# Minibinder edits against bacterial cobalamin adenosyltransferase

The target was a bacterial cobalamin adenosyltransferase, possibly a single domain of it.

Target sequence: MTLEVAEKAVRAAQAKAKALGSPITVTVVDEAGRLVLCARGDGTGIFTPDTSRAKAVAAVAFKKPTRDLAPLVSQGGFWALVPSVLQGQVLPTLGGTPIVRGGAVIGGIGCGGATGEQDQECSDAGAAAVT

Starting binder: DDDDDDDDDDDKKKVEKKKKKIGKKLKKFVRKVKKKMPDKTLAEHFVALIRILRLQLEDIDADDPAGERAAERIERIAEALAELAEQMIREGQQ

Here is the predicted structure of the unmutated complex.
């Protein structure tokens, strides 16, 4: 994961958010969950840098969009406990998408600040622009 | 040859020792979950989280003044994760 790839992903997610009419915070992490770039959209809530990052890490860890994980949280058990046990590092709720290049997950992109569905649309758009 | 044992060298040795200790704990945990967790999909989820913790542990620079604290945080998360896994192993055996 490079800063240049992260910047392109962030701009594509922000373009989607603009089309949806909702500001977002966008975070890109690498394959270890290491922070690469966070762009906090104007007017987004104070926790959106943290939640967007944690969604990106969830996508990297499980190699899946968090759209596939979010229904499992409602069932309780492991998925409901992950955010607490991982001290906020992993949040398997809507708005996270793995970034795949050359058949490998090189990082993840997370979005927060809109509805969960909108967050996921934005993270998907960001990942698609650099895949 | 030269044994520069100033405080910086001792701190580096402490961080490297802690990284090795935690790394061994993570390997043991993976083996336990793979062997004892009845739900193999759930076992894979724990292994996925441990893989991220291992990458974070390996990335700790022994020269970083925050290195010991970062390693300790990873250890606390791994211990909490192990406690959760043990609970789910016990529940899955009933």
């Amino acid at each position: 994961m490079t800063l240049e790839v992260a910047e392109k992903a962030v701009r594509a997610a922000q373009a989607k958010a603009k089309a949806l009419g909702s500001p977002i915070t966008v975070t890109v992490v690498d394959e270890a969950g290491r922070l690469v770039l966070c762009a906090r959209g104007d007017g987004t809530g104070i926790f959106t840098p943290d939640t967007s990052r944690a969604k990106a890490v969830a996508a990297v860890a499980f190699k899946k969009p968090t759209r596939d994980l979010a229904p499992l949280v409602s069932q309780g058990g492991f998925w409901a406990l992950v955010p607490s046990v991982l001290q906020g590092q992993v949040l398997p709720t809507l708005g996270g998408t793995p970034i795949v290049r050359g058949g490998a997950v090189i990082g993840g992109i997370g979005c927060g600040g809109a509805t969960g569905e909108q967050d996921q649309e934005c993270s998907d758009a960001g990942a698609a622009a650099v895949t | 040859d030269d044994d520069d044992d100033d405080d910086d060298d001792d701190d580096k040795k402490k961080v490297e020792k802690k990284k090795k200790k935690i790394g061994k704990k993570l390997k043991k945990f993976v083996r336990k979950v793979k062997k004892k967790m009845p739900d193999k999909t759930l076992a894979e989820h724990f292994v996925a989280l441990i893989r991220i913790l291992r990458l974070q542990l390996e990335d700790i620079d022994a020269d970083d003044p925050a290195g010991e604290r970062a390693a300790e945080r990873i250890e606390r998360i791994a211990e909490a994760l192990a406690e959760l896994a043990e609970q789910m192993i016990r529940e899955g055996q009933q």

All structures and binding outcomes here are computed predictions, with no affinity measurements behind them.

## Trial 1: Gln56His

Computed for Gln56His: much weaker binding than the starting design, which remained the reference. Gln56, on binder helix 2, had hydrogen-bonded to two target loops, through the Ala32 backbone and Gln89. The variant could not be placed reliably, so its contacts were unknown. A rigid imidazole may bridge these partners less easily than a flexible amide.

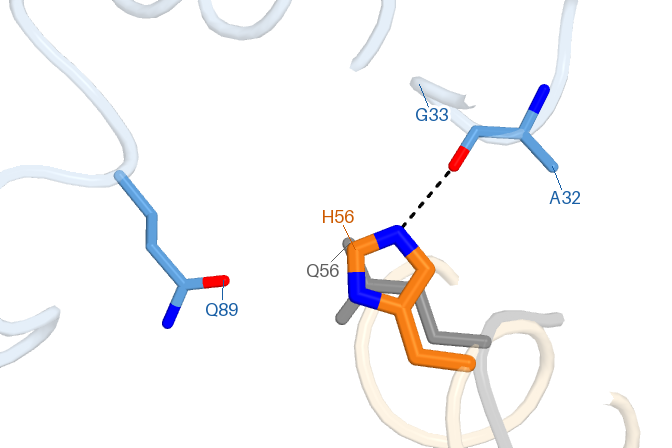
Gln56His near target Ala32, Gly33 and Gln89, with the old side chain gray, the new one orange and target residues blue. Dashes in these pictures mark polar contacts in a single prediction; the description keeps to bonds found in a majority of the models.

## Trial 2: His45Asp/Asp59Ala/Ile77Arg

Under His45Asp/Asp59Ala/Ile77Arg, predicted affinity went up, and this variant became the reference. On helix 2, Asp45 kept histidine's contacts with target Phe78 and Trp79 but lost Phe62. Ala59 still touched target Arg34, without the former salt bridge. On helix 3, Arg77 retained target Leu86 and traded Gln87 for Gln89.

Binder Leu49 also gained target Val82 and Leu86, while binder Ile52 gained Val60. This broader hydrophobic packing may explain the improvement, though no single edit could be credited.

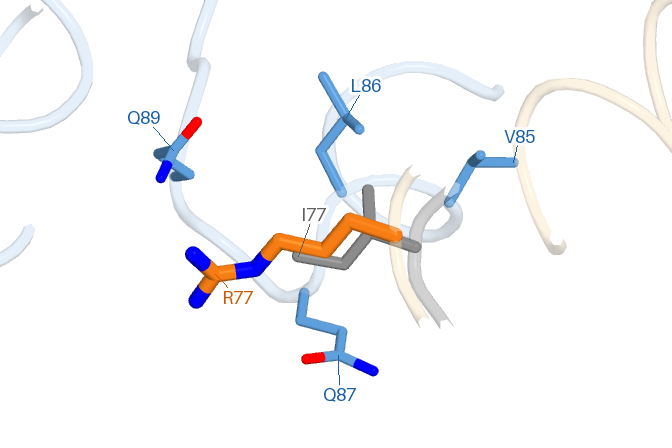
Ile77Arg near target Val85, Leu86, Gln87 and Gln89.

## Trial 3: Ala59Ser/Ala80Val/Leu84Ala

The Ala59Ser/Ala80Val/Leu84Ala variant was expected to bind far more weakly than the reference. Ser59 stayed against target Arg34. On helix 3, Val80 pressed on target Val85, which alanine had only grazed, while Ala84 fell short of target Leu81. Three other contacts disappeared: binder Leu49 with target Val82, binder Arg77 with target Leu86, and binder Leu81 with target Val85. Redistributing bulk along helix 3 may have unseated it.

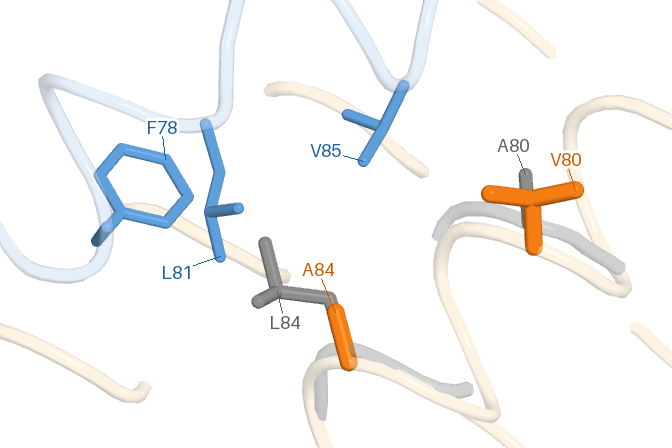
Leu84Ala and Ala80Val near target Phe78, Leu81 and Val85.

## Trial 4: Leu49Ser/Arg77Tyr/Ala80Ser

Computed for Leu49Ser/Arg77Tyr/Ala80Ser: much weaker binding. Binder Leu49 had nestled among target Phe62, Phe78, Val82, Leu86 and Val90, whereas serine only brushed the first three. Tyr77 met target Gln87 in place of Leu86 and Gln89, and Ser80 remained marginal at Val85. Binder Ile52 shifted from target Val60 to Ala32, and Asp45 gained a hydrogen bond to target Trp79. Underfilling the hydrophobic patch was a plausible cause, though not an isolated one.

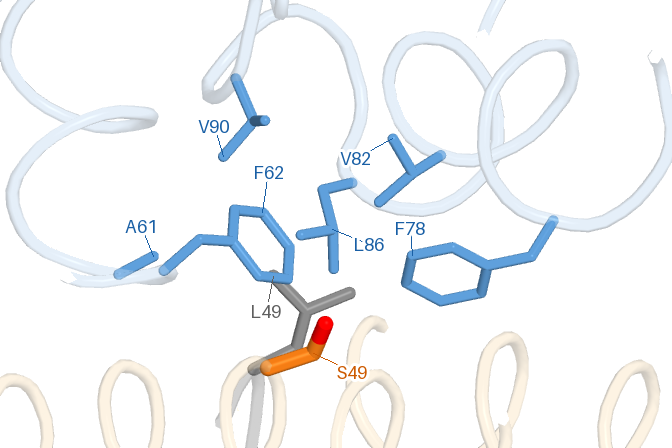
Leu49Ser among target Ala61, Phe62, Phe78, Val82, Leu86 and Val90.

## Trial 5: Gln87Arg

Under Gln87Arg, modelled affinity rose, and the edit joined the reference. Binder Gln87, on helix 3, had made no lasting target contact, and the longer arginine just reached target Leu81. So light a touch did not clearly explain the gain.

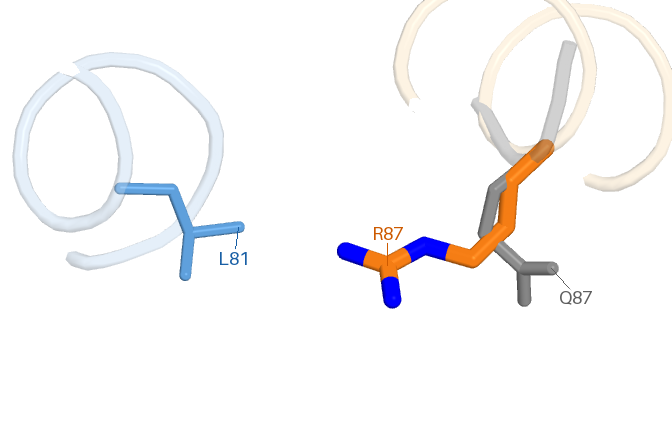
Gln87Arg beside target Leu81.

## Trial 6: Gln56His

The Gln56His variant, now built on the updated reference, was predicted to bind more weakly. Histidine kept the hydrogen bond to target Gln89 but lost both the backbone bond and the packing at Ala32. Glutamine appeared to fit better between these loops.

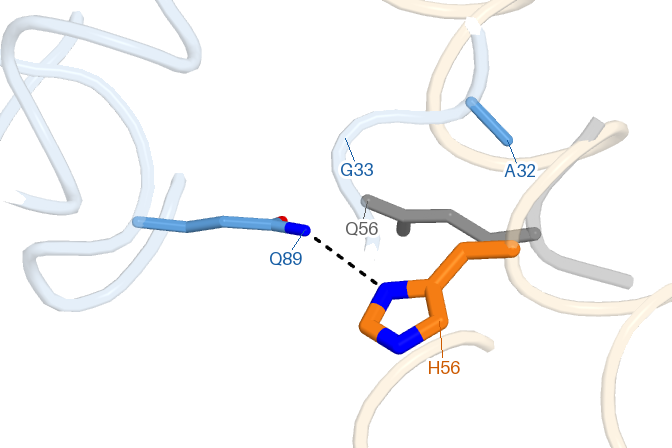
Gln56His with target Ala32, Gly33 and Gln89.

## Trial 7: Asp9Lys

Computed for Asp9Lys: essentially unaltered binding, so the edit was not kept. Neither side chain at this helix 1 position engaged the target, which probably explains why the charge reversal mattered little.

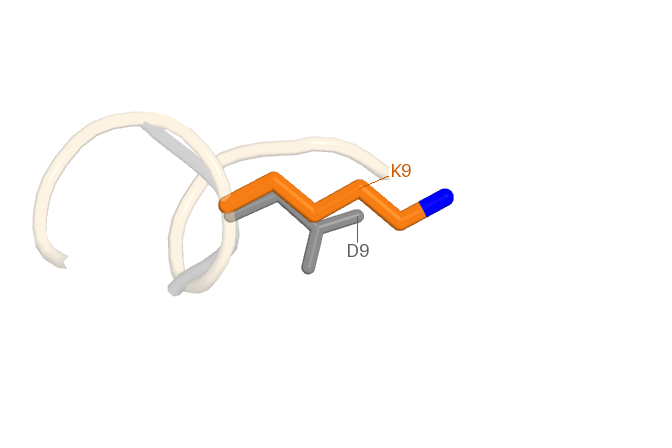
Asp9Lys, with no target residue close enough to draw.

## Trial 8: Leu53Glu/Leu81Ile/Met88Arg

Under Leu53Glu/Leu81Ile/Met88Arg, predicted affinity dropped sharply, and no dependable complex emerged. In the reference, binder Leu53 had skimmed target Gln89, binder Leu81 had rested on target Val85, and Met88 had covered target Gly77 and Phe78. Two new charges and a β-branched side chain may have disturbed this largely nonpolar packing.

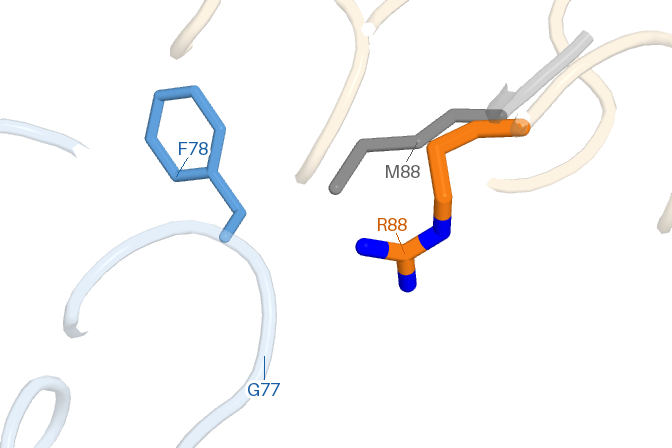
Met88Arg near target Gly77 and Phe78.

## Trial 9: Leu42Met/Ile52Leu/Gln56His

The Leu42Met/Ile52Leu/Gln56His variant was expected to bind far more weakly than the reference. On helix 2, Met42 lost leucine's contact with target Phe78, and Leu52 moved from target Val60 and Ala61 to Val57. Binder Leu49 lost target Val90, and Arg51 lost its hydrogen bond to the target Ala61 backbone.

His56 made both of glutamine's hydrogen bonds here, with its packing moved from Ala32 to Gln89, so histidine could bridge the loops. The losses elsewhere suggested that side-chain shape mattered even among similar hydrophobic residues.

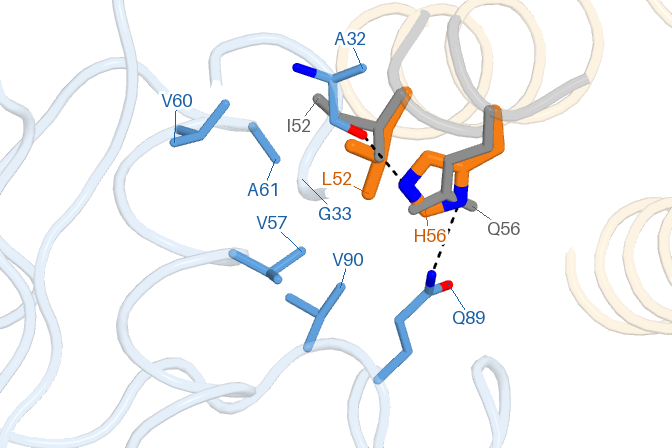
Ile52Leu and Gln56His near target Ala32, Val57, Val60, Ala61 and Gln89.

## Trial 10: Leu49Glu/Arg51Met/Leu84Ile

Computed for Leu49Glu/Arg51Met/Leu84Ile: much weaker binding, with no trustworthy placement. Glu49 would bring a carboxylate into the hydrophobic patch. Met51 removed a positive charge near target Lys63, but also the group that had hydrogen-bonded to the target Val60 and Ala61 backbone. Ile84 changed the shape facing target Leu81. Any of these could have contributed.

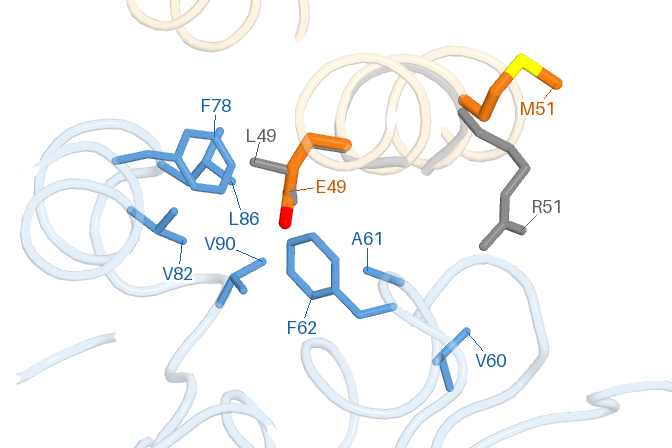
Leu49Glu and Arg51Met laid onto the reference pose, near target Val60, Ala61, Phe62 and Phe78.

## Trial 11: Ala70Glu

Under Ala70Glu, predicted affinity held roughly steady, and the reference was unchanged. This helix 3 position had no persistent target contact before or after, so the added charge apparently found no partner.

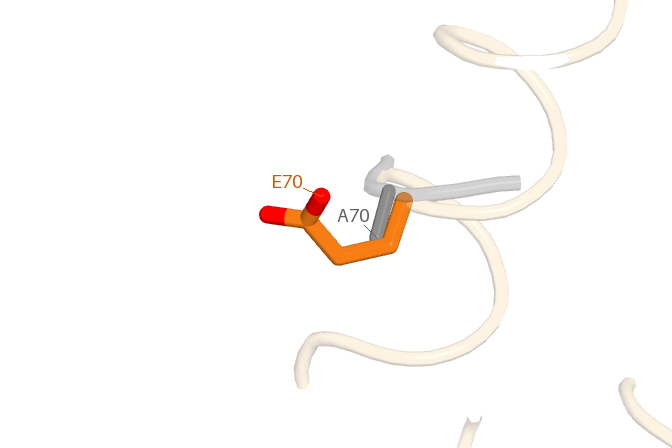
Ala70Glu, with no target residue within drawing range.

## Trial 12: Ala48Val/Leu49His/Leu55Val

The Ala48Val/Leu49His/Leu55Val variant was predicted to bind far more weakly than the reference, and its position was uncertain. Val48 added bulk where alanine had met target Phe62, His49 brought a polar ring to the hydrophobic patch, and Val55 shortened the side chain that had reached target Ala32. Two new valines might also have destabilized helix 2.

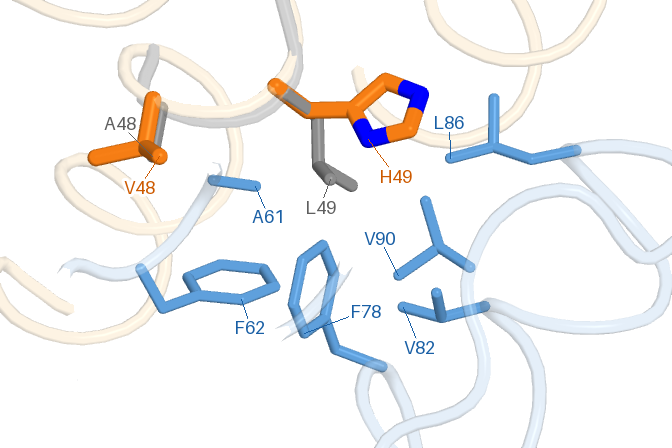
Leu49His and Ala48Val laid onto the reference pose, near target Ala61, Phe62, Phe78 and Val82.

## Trial 13: Ala48Ile/Arg73Met/Arg77Gln

Computed for Ala48Ile/Arg73Met/Arg77Gln: weaker binding. Ile48 touched target Ala61 as well as Phe62, while position 73 stayed out of steady contact. Binder Arg77 had by now been hydrogen-bonding to target Gln87 and lying against Leu86 and Gln89. Gln77 instead bonded to Gln89 and lay against the other two. Binder Leu49 lost target Val90, and Ile52 exchanged Val60 for Ala32, suggesting a shift of helix 2, perhaps from the bulk at 48.

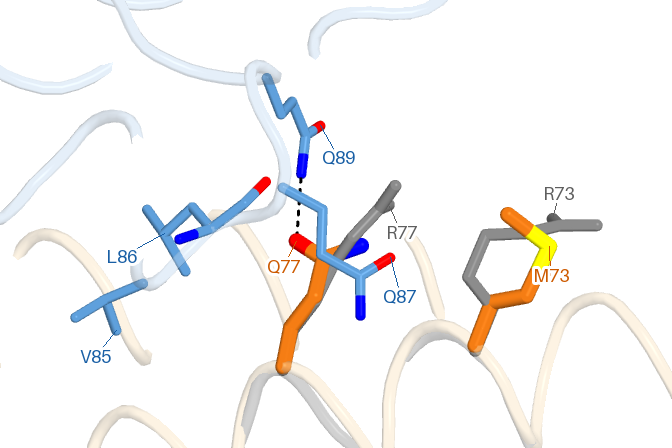
Arg77Gln and Arg73Met near target Val85, Leu86, Gln87 and Gln89.

## Trial 14: Leu84Glu

Under Leu84Glu, modelled affinity went down. Glutamate still lay against target Leu81, but binder Met88 lost target Gly77. A carboxylate was probably a poorer neighbor than leucine for this nonpolar surface.

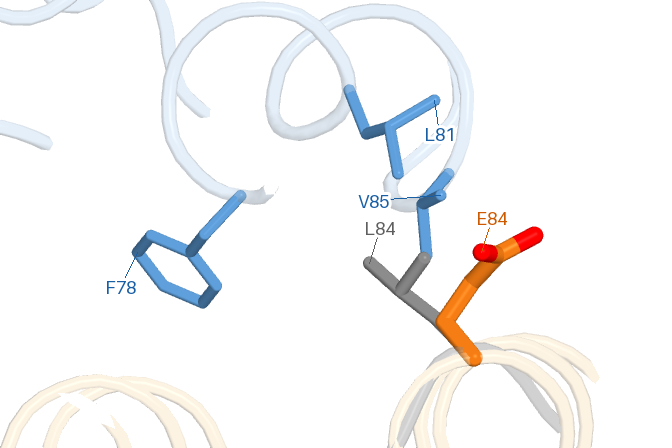
Leu84Glu near target Phe78, Leu81 and Val85.

## Trial 15: Asp45Phe

The Asp45Phe variant was expected to bind more weakly than the reference. Phenylalanine kept target Phe78 and Trp79 and added Phe62, as the original histidine had. The contacts did not explain the decline, although a ring might crowd this aromatic cluster.

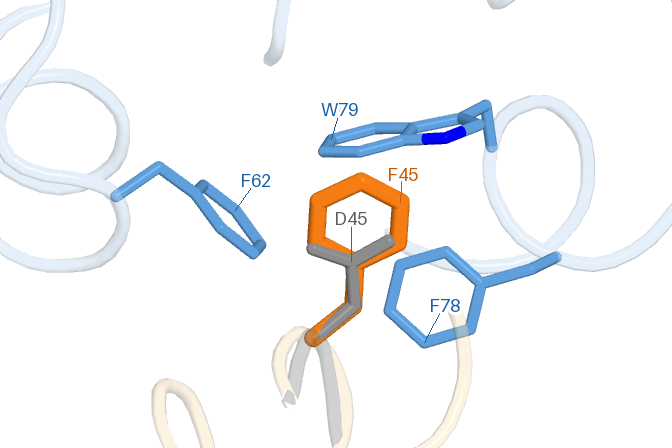
Asp45Phe beside target Phe62, Phe78 and Trp79.

## Trial 16: Leu49Phe/Arg51Ile/Ile52Val

Computed for Leu49Phe/Arg51Ile/Ile52Val: much weaker binding, without a reliable binding mode. Phe49 was hydrophobic but perhaps too large for leucine's site. Ile51 could not supply arginine's hydrogen bonds to the target backbone, and Val52 offered less surface to target Val60 and Ala61. Their effects could not be separated.

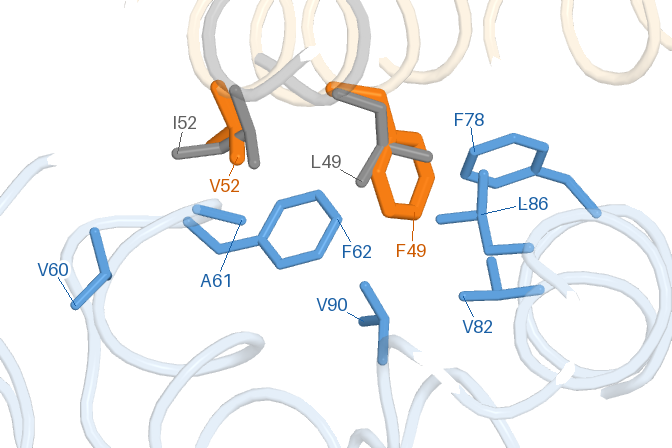
Leu49Phe and Ile52Val near target Val60, Ala61, Phe62, Phe78 and Leu86.

## Trial 17: Leu42Ala/Leu49Glu/Leu81Asn

Under Leu42Ala/Leu49Glu/Leu81Asn, predicted affinity fell steeply, and the model did not settle on a credible complex. The three binder leucines had met target Phe78, the hydrophobic patch and Val85, respectively. Small, charged and polar replacements presumably removed too much nonpolar surface.

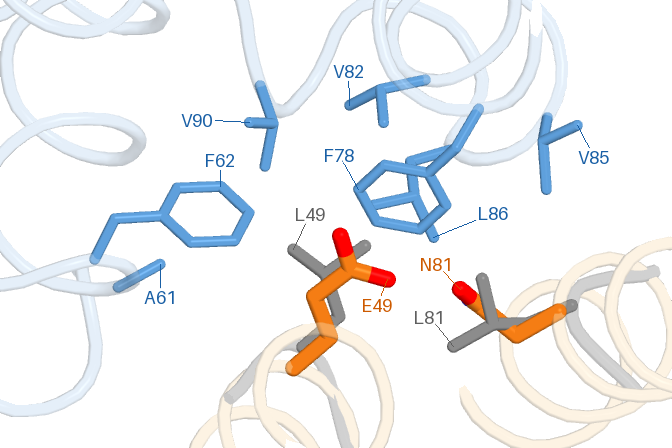
Leu49Glu and Leu81Asn laid onto the reference pose, near target Phe62, Phe78, Val85 and Leu86.

## Final design

The best design was the trial 5 variant, carrying His45Asp/Asp59Ala/Ile77Arg/Gln87Arg. It was predicted to bind more tightly than the start, with a confidently modelled interface.

Final binder: DDDDDDDDDDDKKKVEKKKKKIGKKLKKFVRKVKKKMPDKTLAEDFVALIRILRLQLEAIDADDPAGERAAERIERRAEALAELAERMIREGQQ

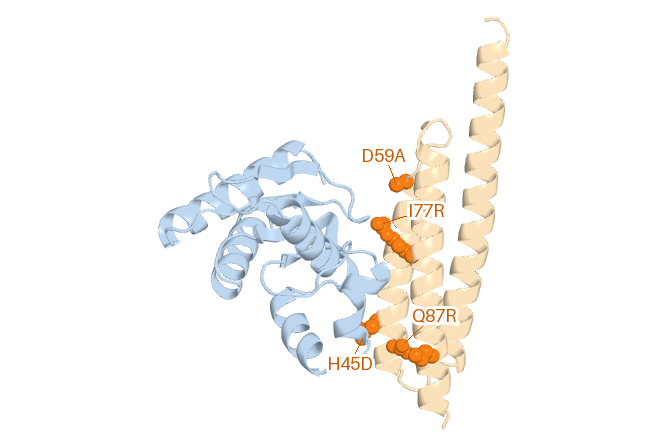
The final complex, with the target pale blue, the binder pale orange and side chains that differ from the start as orange spheres.

## What the target wants from a binder

The predictions favored close hydrophobic packing from binder helices 2 and 3. Leu49 sat at the center, against target Phe62, Phe78, Val82, Leu86 and Val90. Every variant replacing it fared much worse, though always with other edits present. Around it, binder Leu42, Phe46 and Met88 met target Phe78, a small Ala48 faced Phe62, Ile52 covered Val60 and Ala61, and Leu55 reached Ala32. Binder Leu81 and Leu84 rested on target Val85 and Leu81, respectively.

At the edges, the models favored long polar side chains: binder Arg51 for the target Val60 and Ala61 backbone, Gln56 for Ala32 and Gln89, and Arg77 for Gln87. Single edits supported glutamine over histidine at 56, aspartate over phenylalanine at 45, leucine over glutamate at 84, and arginine over glutamine at 87. The salt bridge from binder position 59 was dispensable in the combination tested, and charge changes at 9 and 70 made little difference.

The predictions argued against putting charged or polar groups on the hydrophobic face, reshaping its side chains, or removing the hydrogen-bond donors that reach the target backbone.